Designing an antibody Fv against a Lachnospiraceae divergent AAA domain protein

This site on the divergent AAA domain protein from Lachnospiraceae presents charged and greasy side chains close together. A helix mixes arginine and lysine with leucine and tyrosine, while the neighbouring strand and loops offer methionines, more charges and exposed backbone. A binder has to cover the nonpolar surface while compensating the polar groups it takes out of water.

Target sequence: MPINADNLSKSADKVSKNADNLSAQYRLILNYVKENKKITSHQAELLLKVKQRRAREILSKMTQSGMLKKQGAYRSTIYVMNDRM

Starting Fv: VH: QVQLQESGPGLVAPSQSLSITCTVSGFSLTKHTMNWVRQPPGKGLEWLGMIKSKGITHYNSALKSRLSISKDNSKSQVFLKMNSLHTDDTARYYCARLDYGIDNYWGQGTTLTVSS VL: DIVLTQSPASLSASVGETVTITCRASGNVGARLAWYQQKQGKSPQLLVYYAEVLADGVPSRFSGSGSGTQYSLKINSLQPDDFGSYYCQHSYSFPWTFGGGTKLEIK

Predicted complex (target, then binder):
Amino acid sequence: MPINADNLSKSADKVSKNADNLSAQYRLILNYVKENKKITSHQAELLLKVKQRRAREILSKMTQSGMLKKQGAYRSTIYVMNDRM
Amino acid sequence: QVQLQESGPGLVAPSQSLSITCTVSGFSLTKHTMNWVRQPPGKGLEWLGMIKSKGITHYNSALKSRLSISKDNSKSQVFLKMNSLHTDDTARYYCARLDYGIDNYWGQGTTLTVSS
Amino acid sequence: DIVLTQSPASLSASVGETVTITCRASGNVGARLAWYQQKQGKSPQLLVYYAEVLADGVPSRFSGSGSGTQYSLKINSLQPDDFGSYYCQHSYSFPWTFGGGTKLEIK
Repeated sequence: MPINADNLSKSADKVSKNADNLSAQYRLILNYVKENKKITSHQAELLLKVKQRRAREILSKMTQSGMLKKQGAYRSTIYVMNDRM
Repeated sequence: QVQLQESGPGLVAPSQSLSITCTVSGFSLTKHTMNWVRQPPGKGLEWLGMIKSKGITHYNSALKSRLSISKDNSKSQVFLKMNSLHTDDTARYYCARLDYGIDNYWGQGTTLTVSS
Repeated sequence: DIVLTQSPASLSASVGETVTITCRASGNVGARLAWYQQKQGKSPQLLVYYAEVLADGVPSRFSGSGSGTQYSLKINSLQPDDFGSYYCQHSYSFPWTFGGGTKLEIK
């Protein structure tokens, strides 16, 4: 059964675009932290143009995956690069 | 504009020593880690070592006894030295800035041939 | 040292196909896993870092995944420009190591 290359290409593009959006958000945050040493949830709101709850959710996921390290609490919370070495 | 360029002797005899220089521009060696990577002809990439911004070094375990990485921050130069060369050390040698696994700055590489 | 074993070592595929390259680590690398593309005669170029984050300018048909000791690079809808060699690399612990590489050739 031959697979229609056009249909396969369209499906692959759709999946890739969704991954690219999430990847782009992580990339923007990581670039910011690399250059500025830290980021707050408010700065992530501005950087990503998302609301506070979404910014915190993204930063939390990045921290759980080991990309960032959370420091401080409440109003003093910052996120820095997780430099194991 | 970040730039890295390797320069070395090209051809050396076995048992002699290698010295390759990486000259950088567009950033300070006091703020970034520099890596050395080599690739024998037709073969894969091999990490050789690094020198951190403050001067701490780490080396490939199999080559550690023959390798030395140093730098001169004021000249924006990083040095790779390797002793007791063997024909298996024939490779293209790269310097690279790869901070956090995110940076992607490579020199063009310089070829070293170890031959009589 | 953590050894990265790539599979397959070489692969032939046609434009428009989807391919997956795997990288198995001998110890947990904590998603500190990058993928590089290298075209003949050129320096390596970063495709993916932190296992899943695409580097700037990398087309979305590339995707990385995995955790612990098992990682994959998937290339959807292969283009002529995608043929070359692919390397995984970890930065979890010293020494850093590369996988043995996967050569992706046009069928």

Residues are numbered sequentially along each chain, not by an antibody convention. All structures and changes in binding described here are predictions, and none has been measured. Each candidate is made from the best design so far, called the reference, and compared with it.

At the outset, light CDR-L2 lies along the target helix from Ser23 to Leu30, and heavy CDR-H3 meets target Lys34, Met81 and Asp83. Light CDR-L1, light CDR-L3 and heavy CDR-H2 gather around the target's tail, Asn82 to Met85.

1. With light E52M, in CDR-L2, the modelled interface improves. The glutamate lay against target Met67, whereas the methionine settles against Leu22, Ser23 and Tyr26 on the target helix and makes a backbone hydrogen bond to Ser23. Light Val53 gives up its contact with target Met67. A flexible, nonpolar side chain probably suits this patch better than a carboxylate with no charged partner. This candidate becomes the reference.

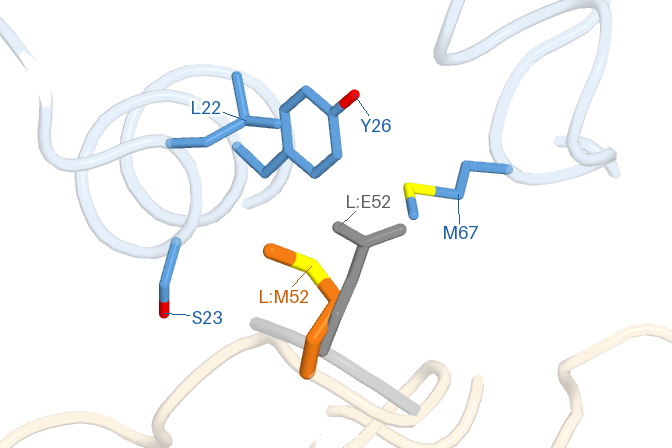
Light E52M with target Leu22, Ser23, Tyr26 and Met67, showing the old side chain in gray, the new one in orange and the target residues in blue. Dashes in these pictures mark polar contacts in a single prediction; only those that persist from model to model count as bonds in the text.

2. Light D56H, further along CDR-L2, is predicted to be severely damaging. In the reference, the aspartate forms a salt bridge with target Arg27 and a hydrogen bond to target Asn31. Histidine only grazes Arg27, and heavy Ile102 also loses contact with target Lys34. The likely cause is that a mostly neutral ring cannot replace a negative charge beside the arginine. Aspartate stays.

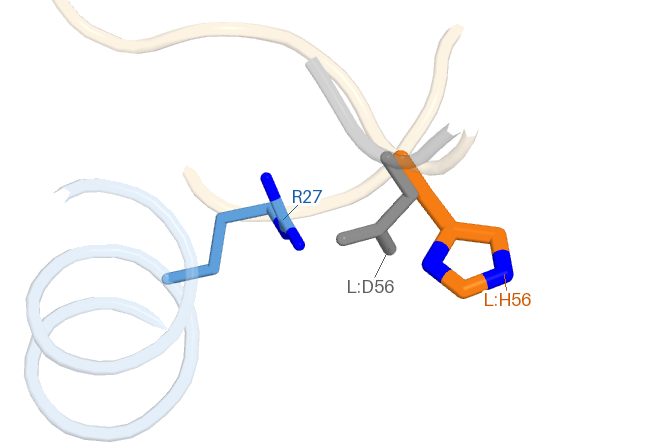
Light D56H beside target Arg27, with the old binder superimposed on the new pose.

3. Heavy Y100W in CDR-H3 comes together with light A55R in CDR-L2, and the modelled interface deteriorates. The tyrosine rested on target Met81 and Asp83, contacts that tryptophan exchanges for a backbone hydrogen bond to target Lys34. Light residue 55 remains at the fringe of target Arg27. Elsewhere, light Asp56 gains packing against that arginine, but heavy Lys52 loses its hydrogen bond to the target Met85 backbone. The lost tyrosine contacts may matter, though the edits cannot be judged separately. Neither is kept.

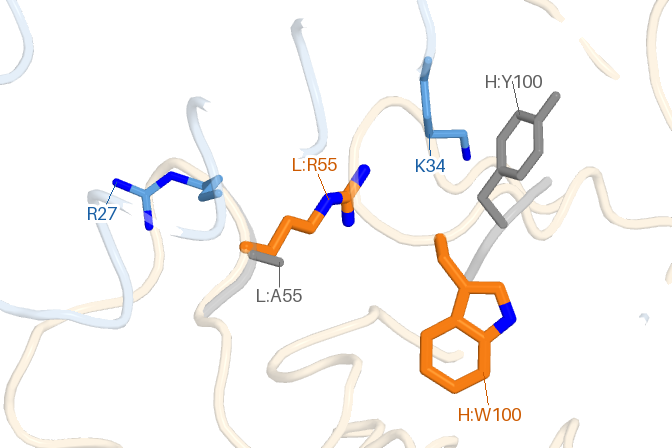
Heavy Y100W and light A55R with target Arg27 and Lys34, the old binder overlaid on the new pose.

4. The CDR-L2 edit light Y50N is predicted to be damaging. Tyrosine spans target Leu30 and Met67, linking the helix to a loop, while the shorter asparagine reaches only Met67. Target Arg84 also loses its packing with light Arg32 and its backbone hydrogen bond with light Tyr92. This hydrophobic patch seems to need the breadth of a ring, and the tyrosine is retained.

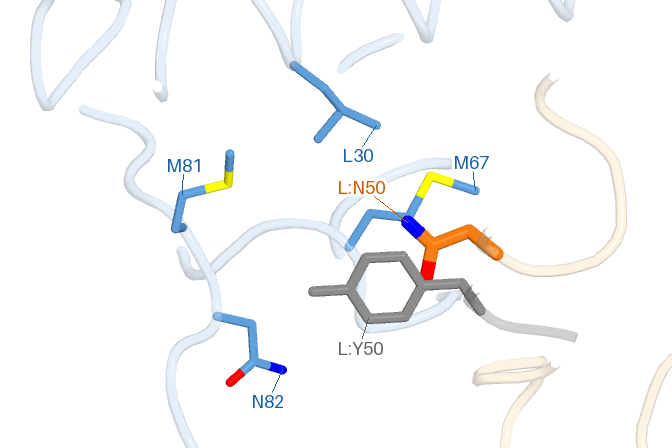
Light Y50N among target Leu30, Met67, Met81 and Asn82.

5. The modelled interface deteriorates sharply with heavy Y100K. Lysine keeps the contact with target Met81 and forms a salt bridge with target Asp83, against which the tyrosine simply rested. That looks attractive, so the contacts alone do not explain the result. Perhaps the ion pair fails to repay the cost of desolvating and ordering a lysine where a broad ring used to sit. The reference stands.

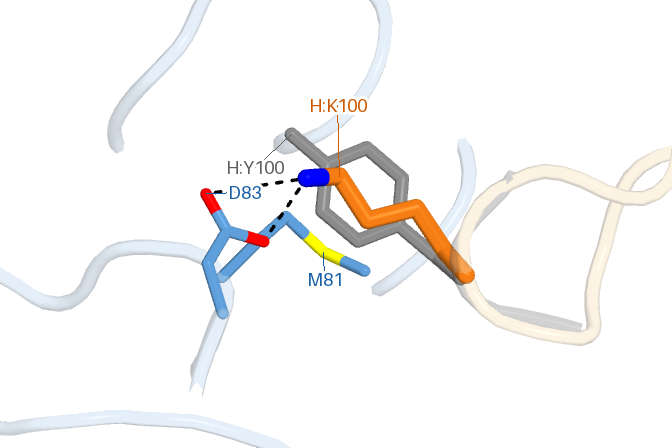
Heavy Y100K next to target Met81 and Asp83.

6. Heavy I102W, also in CDR-H3, is predicted to be damaging. Isoleucine leans on target Lys34, and tryptophan preserves that contact while extending to target Met81. No lost interaction accounts for the outcome, although the bulky indole may crowd the loop. Touching more of the target is not enough here, and isoleucine stays.

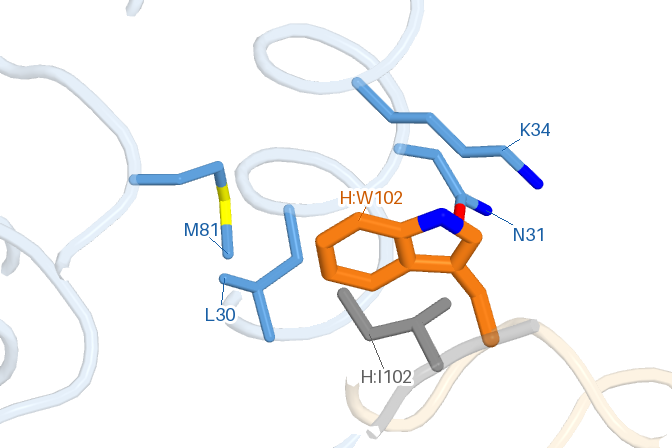
Heavy I102W with target Leu30, Asn31, Lys34 and Met81.

7. When heavy D103E lengthens an acidic side chain in CDR-H3, the modelled interface deteriorates. Aspartate makes a salt bridge with target Lys34, but glutamate finds no lasting partner on the target. Since the charge is the same, geometry is the probable explanation: an extra methylene carries the carboxylate out of position. The edit is dropped.

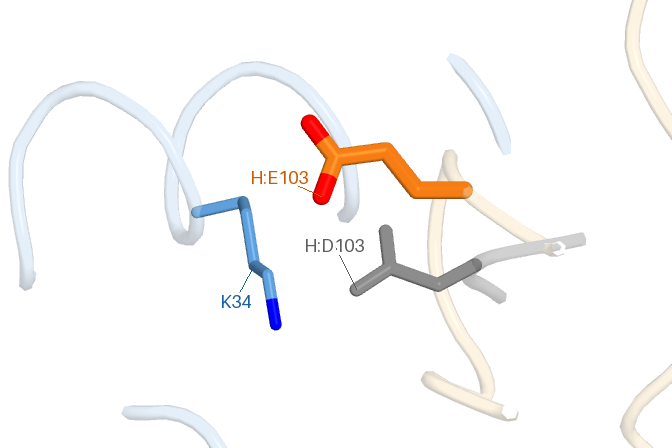
Heavy D103E and target Lys34, with the old binder superimposed on the new pose.

8. Pairing heavy Y100N with light A55Y is predicted to be damaging. Asparagine hydrogen-bonds to target Asp83 but gives up the ring's packing against that residue and Met81. The new light Tyr55, like the alanine before it, hardly reaches target Arg27. Light Val53 picks up target Leu30, while heavy Ile102 leaves target Lys34. As with lysine at heavy position 100, a polar bond may be poor compensation for the tyrosine, although the light edit could share the blame. Both are discarded.

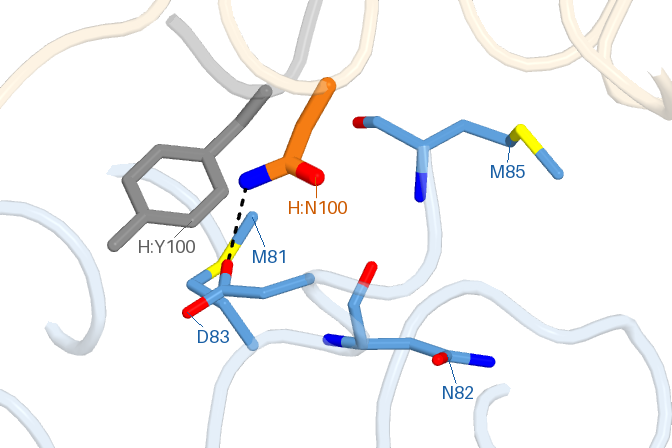
Heavy Y100N near target Met81, Asn82, Asp83 and Met85.

9. Light Y92T, in CDR-L3, is predicted to be tolerated, with essentially no net change. Tyrosine lies against target Arg84 and makes a backbone hydrogen bond to it, whereas threonine merely brushes target Met85. Heavy Lys52 loses its bond to the Met85 backbone, and light Arg32 loses both its packing with Arg84 and a hydrogen bond to the target Gly66 backbone. Heavy Ile102 gains contact with target Leu30. Either that gain offsets the losses or the lost contacts contribute little. The reference keeps its tyrosine.

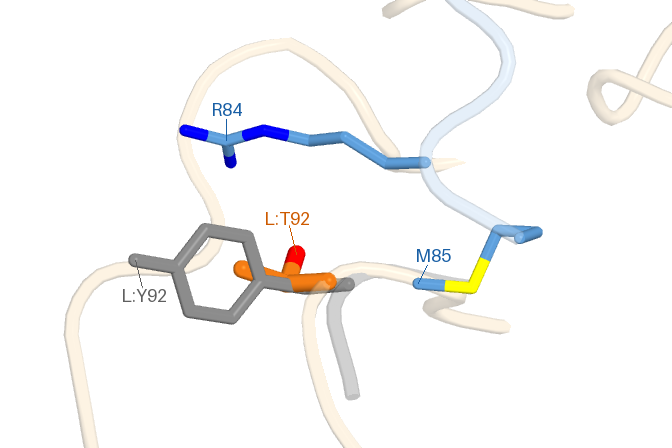
Light Y92T beside target Arg84 and Met85.

10. Heavy K52I in CDR-H2 is combined with light Y49L in the framework, and the modelled interface deteriorates greatly. Isoleucine cannot reproduce the lysine's hydrogen bond to the target Met85 backbone and makes no stable contact. Light Tyr49 skirted target Arg27, Leu30 and Asn31, while leucine skirts only Leu30. Light Met52 also loses its hold on target Ser23, although heavy Ile102 gains target Leu30 and light Val53 regains target Met67. The lysine's bond disappeared in candidate 9 without net harm, so the disturbance along the helix may matter, but neither edit is tested alone. Neither is carried forward.

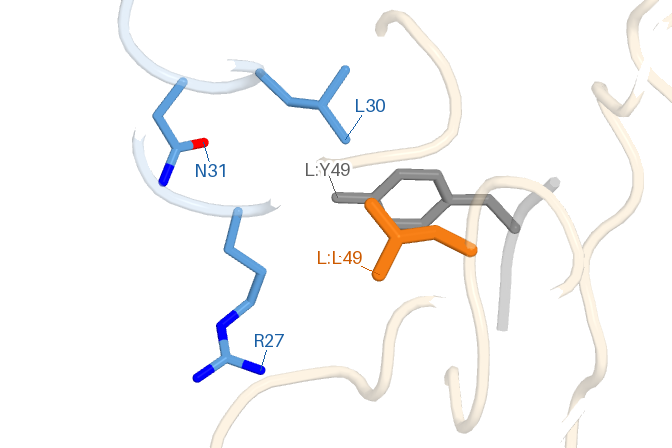
Light Y49L with target Arg27, Leu30 and Asn31.

11. Together, light Y50S and light A55F are predicted to be severely damaging. Serine retains the contact with target Met67 but loses Leu30, just as asparagine did. Phenylalanine engages target Arg27 no more than alanine does. Light Arg32 lets go of target Gly66 and Arg84, while heavy Ile102 gains target Met81. Removing the ring at light position 50 is again a plausible cause, though the larger penalty could come from either edit. The reference is unchanged.

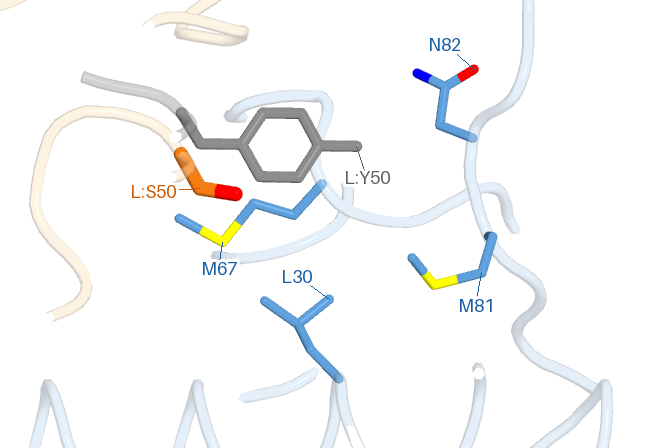
Light Y50S among target Leu30, Met67, Met81 and Asn82.

12. Light A31P, in CDR-L1, is predicted to be advantageous. Alanine had no persistent contact, whereas proline fits against the target loop at Ser65, Gly66 and Met67. Its neighbour, light Arg32, loses the hydrogen bond to the Gly66 backbone and its packing with target Arg84. Proline offers a compact nonpolar surface and restricts its own backbone, and either property could outweigh those losses. This candidate becomes the reference, carrying light Met52 with it.

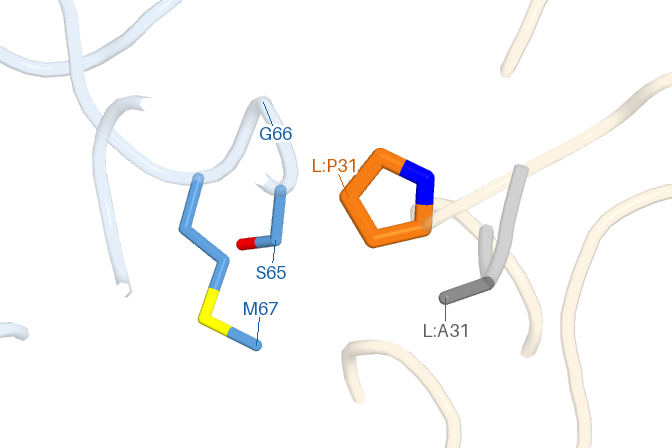
Light A31P at target Ser65, Gly66 and Met67.

13. The modelled interface holds about level with light P31T. Threonine trades the proline's fit against target Ser65, Gly66 and Met67 for a glancing touch on Ser65, but light Arg32 recovers its interactions with target Gly66 and Arg84. The loop appears to have alternative arrangements of similar value, although these contacts do not explain why threonine matches proline when alanine does not. Proline remains in the reference.

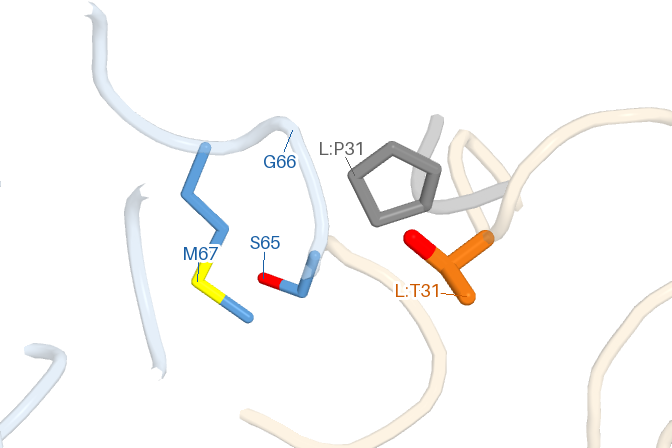
Light P31T at target Ser65, Gly66 and Met67.

14. With heavy G101Q in CDR-H3 and light R32F in CDR-L1, the modelled interface improves. The arginine donated a hydrogen bond to the backbone of target Asn82, and phenylalanine instead lies against Asn82 and Arg84. An aromatic face is a reasonable partner for the target's arginine, and the swap removes a positive charge from its vicinity. Heavy residue 101 has no sustained target contact before or after, but replacing glycine could alter the loop's flexibility, so the credit belongs to the pair. Both edits enter the reference.

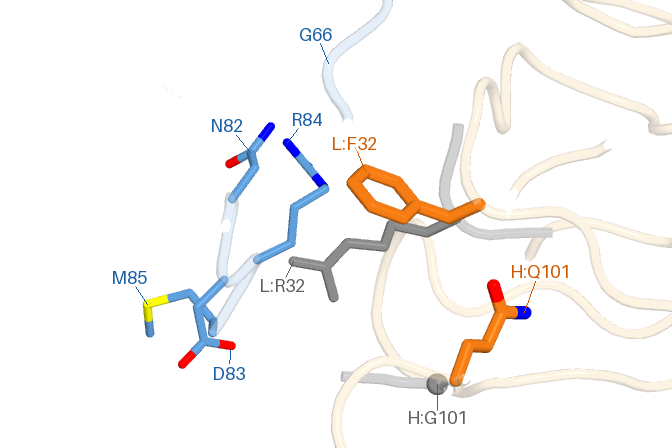
Light R32F and heavy G101Q with target Gly66 and Asn82 through Met85.

15. Heavy Y100W accompanied by light F32K is predicted to be damaging. Tryptophan covers target Lys34, Met81 and Asp83, as the tyrosine does in the current reference. Lysine replaces the phenylalanine's packing against target Asn82 and Arg84 with a hydrogen bond to the Asn82 backbone, and light Tyr92 loses its backbone bond to Arg84. This fits a preference for a ring over a cation at light position 32, though a cost from tryptophan cannot be excluded. Both edits are set aside.

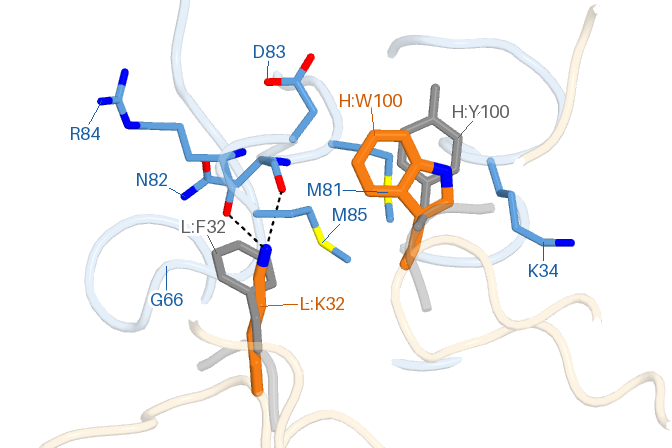
Heavy Y100W and light F32K with target Lys34, Gly66 and Met81 through Met85.

16. Light G30A in CDR-L1 and light D56E in CDR-L2 are predicted to be tolerated, leaving the design about where it was. Alanine, like glycine, only skims target Ser65, and glutamate preserves the salt bridge with target Arg27. Set beside the histidine result, this suggests that charge matters more than length at light position 56. With no clear gain, the reference stays.

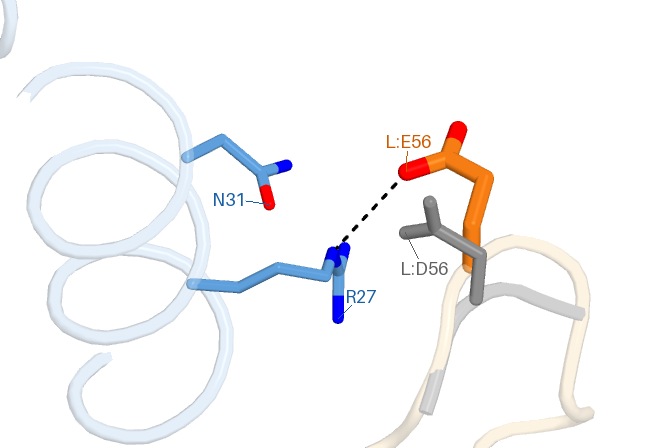
Light D56E beside target Arg27 and Asn31.

The best design overall is candidate 14, which carries light A31P, R32F and E52M with heavy G101Q. Its modelled interface is greatly improved over the start and is predicted with confidence.

Final Fv: VH: QVQLQESGPGLVAPSQSLSITCTVSGFSLTKHTMNWVRQPPGKGLEWLGMIKSKGITHYNSALKSRLSISKDNSKSQVFLKMNSLHTDDTARYYCARLDYQIDNYWGQGTTLTVSS VL: DIVLTQSPASLSASVGETVTITCRASGNVGPFLAWYQQKQGKSPQLLVYYAMVLADGVPSRFSGSGSGTQYSLKINSLQPDDFGSYYCQHSYSFPWTFGGGTKLEIK

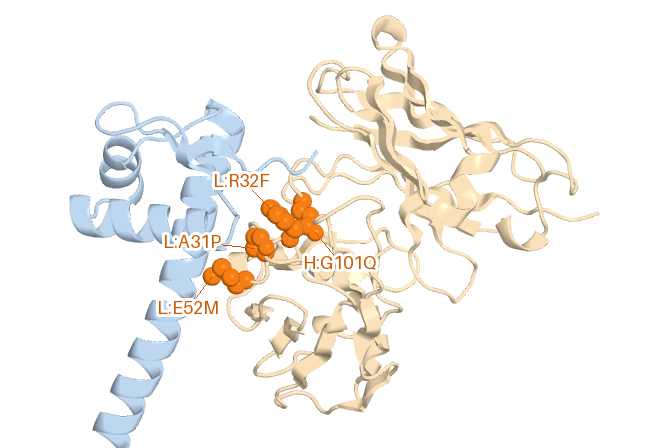
The whole final complex, with the target in pale blue, the binder in pale orange and the side chains that differ from the start as orange spheres.

The predictions favor a binder that answers the target helix's positive charges with acids and covers the surrounding surface with nonpolar or aromatic side chains. Target Arg27 wants a carboxylate at light 56, where either length appears acceptable, while target Lys34 prefers aspartate to glutamate at heavy 103. The favored packing comes from methionine at light 52 against target Leu22 and Tyr26, tyrosine at light 50 across target Leu30 and Met67, tyrosine at heavy 100 over target Met81 and Asp83, and isoleucine at heavy 102 along target Lys34. Proline or threonine serves at light 31, and phenylalanine at light 32 is favored in company with glutamine at heavy 101. Light 92 is more forgiving.

The predictions argue against removing the acid at light 56, replacing the tyrosines at light 50 and heavy 100 with small polar or charged residues, and enlarging heavy 102 to tryptophan. Large residues at light 55 gain no direct contact and appear only in unfavorable pairs, and changing heavy Lys52 and light Tyr49 together to aliphatic residues is strongly disfavored. On this surface, a new hydrogen bond or salt bridge is not expected to help when it costs a well-placed ring.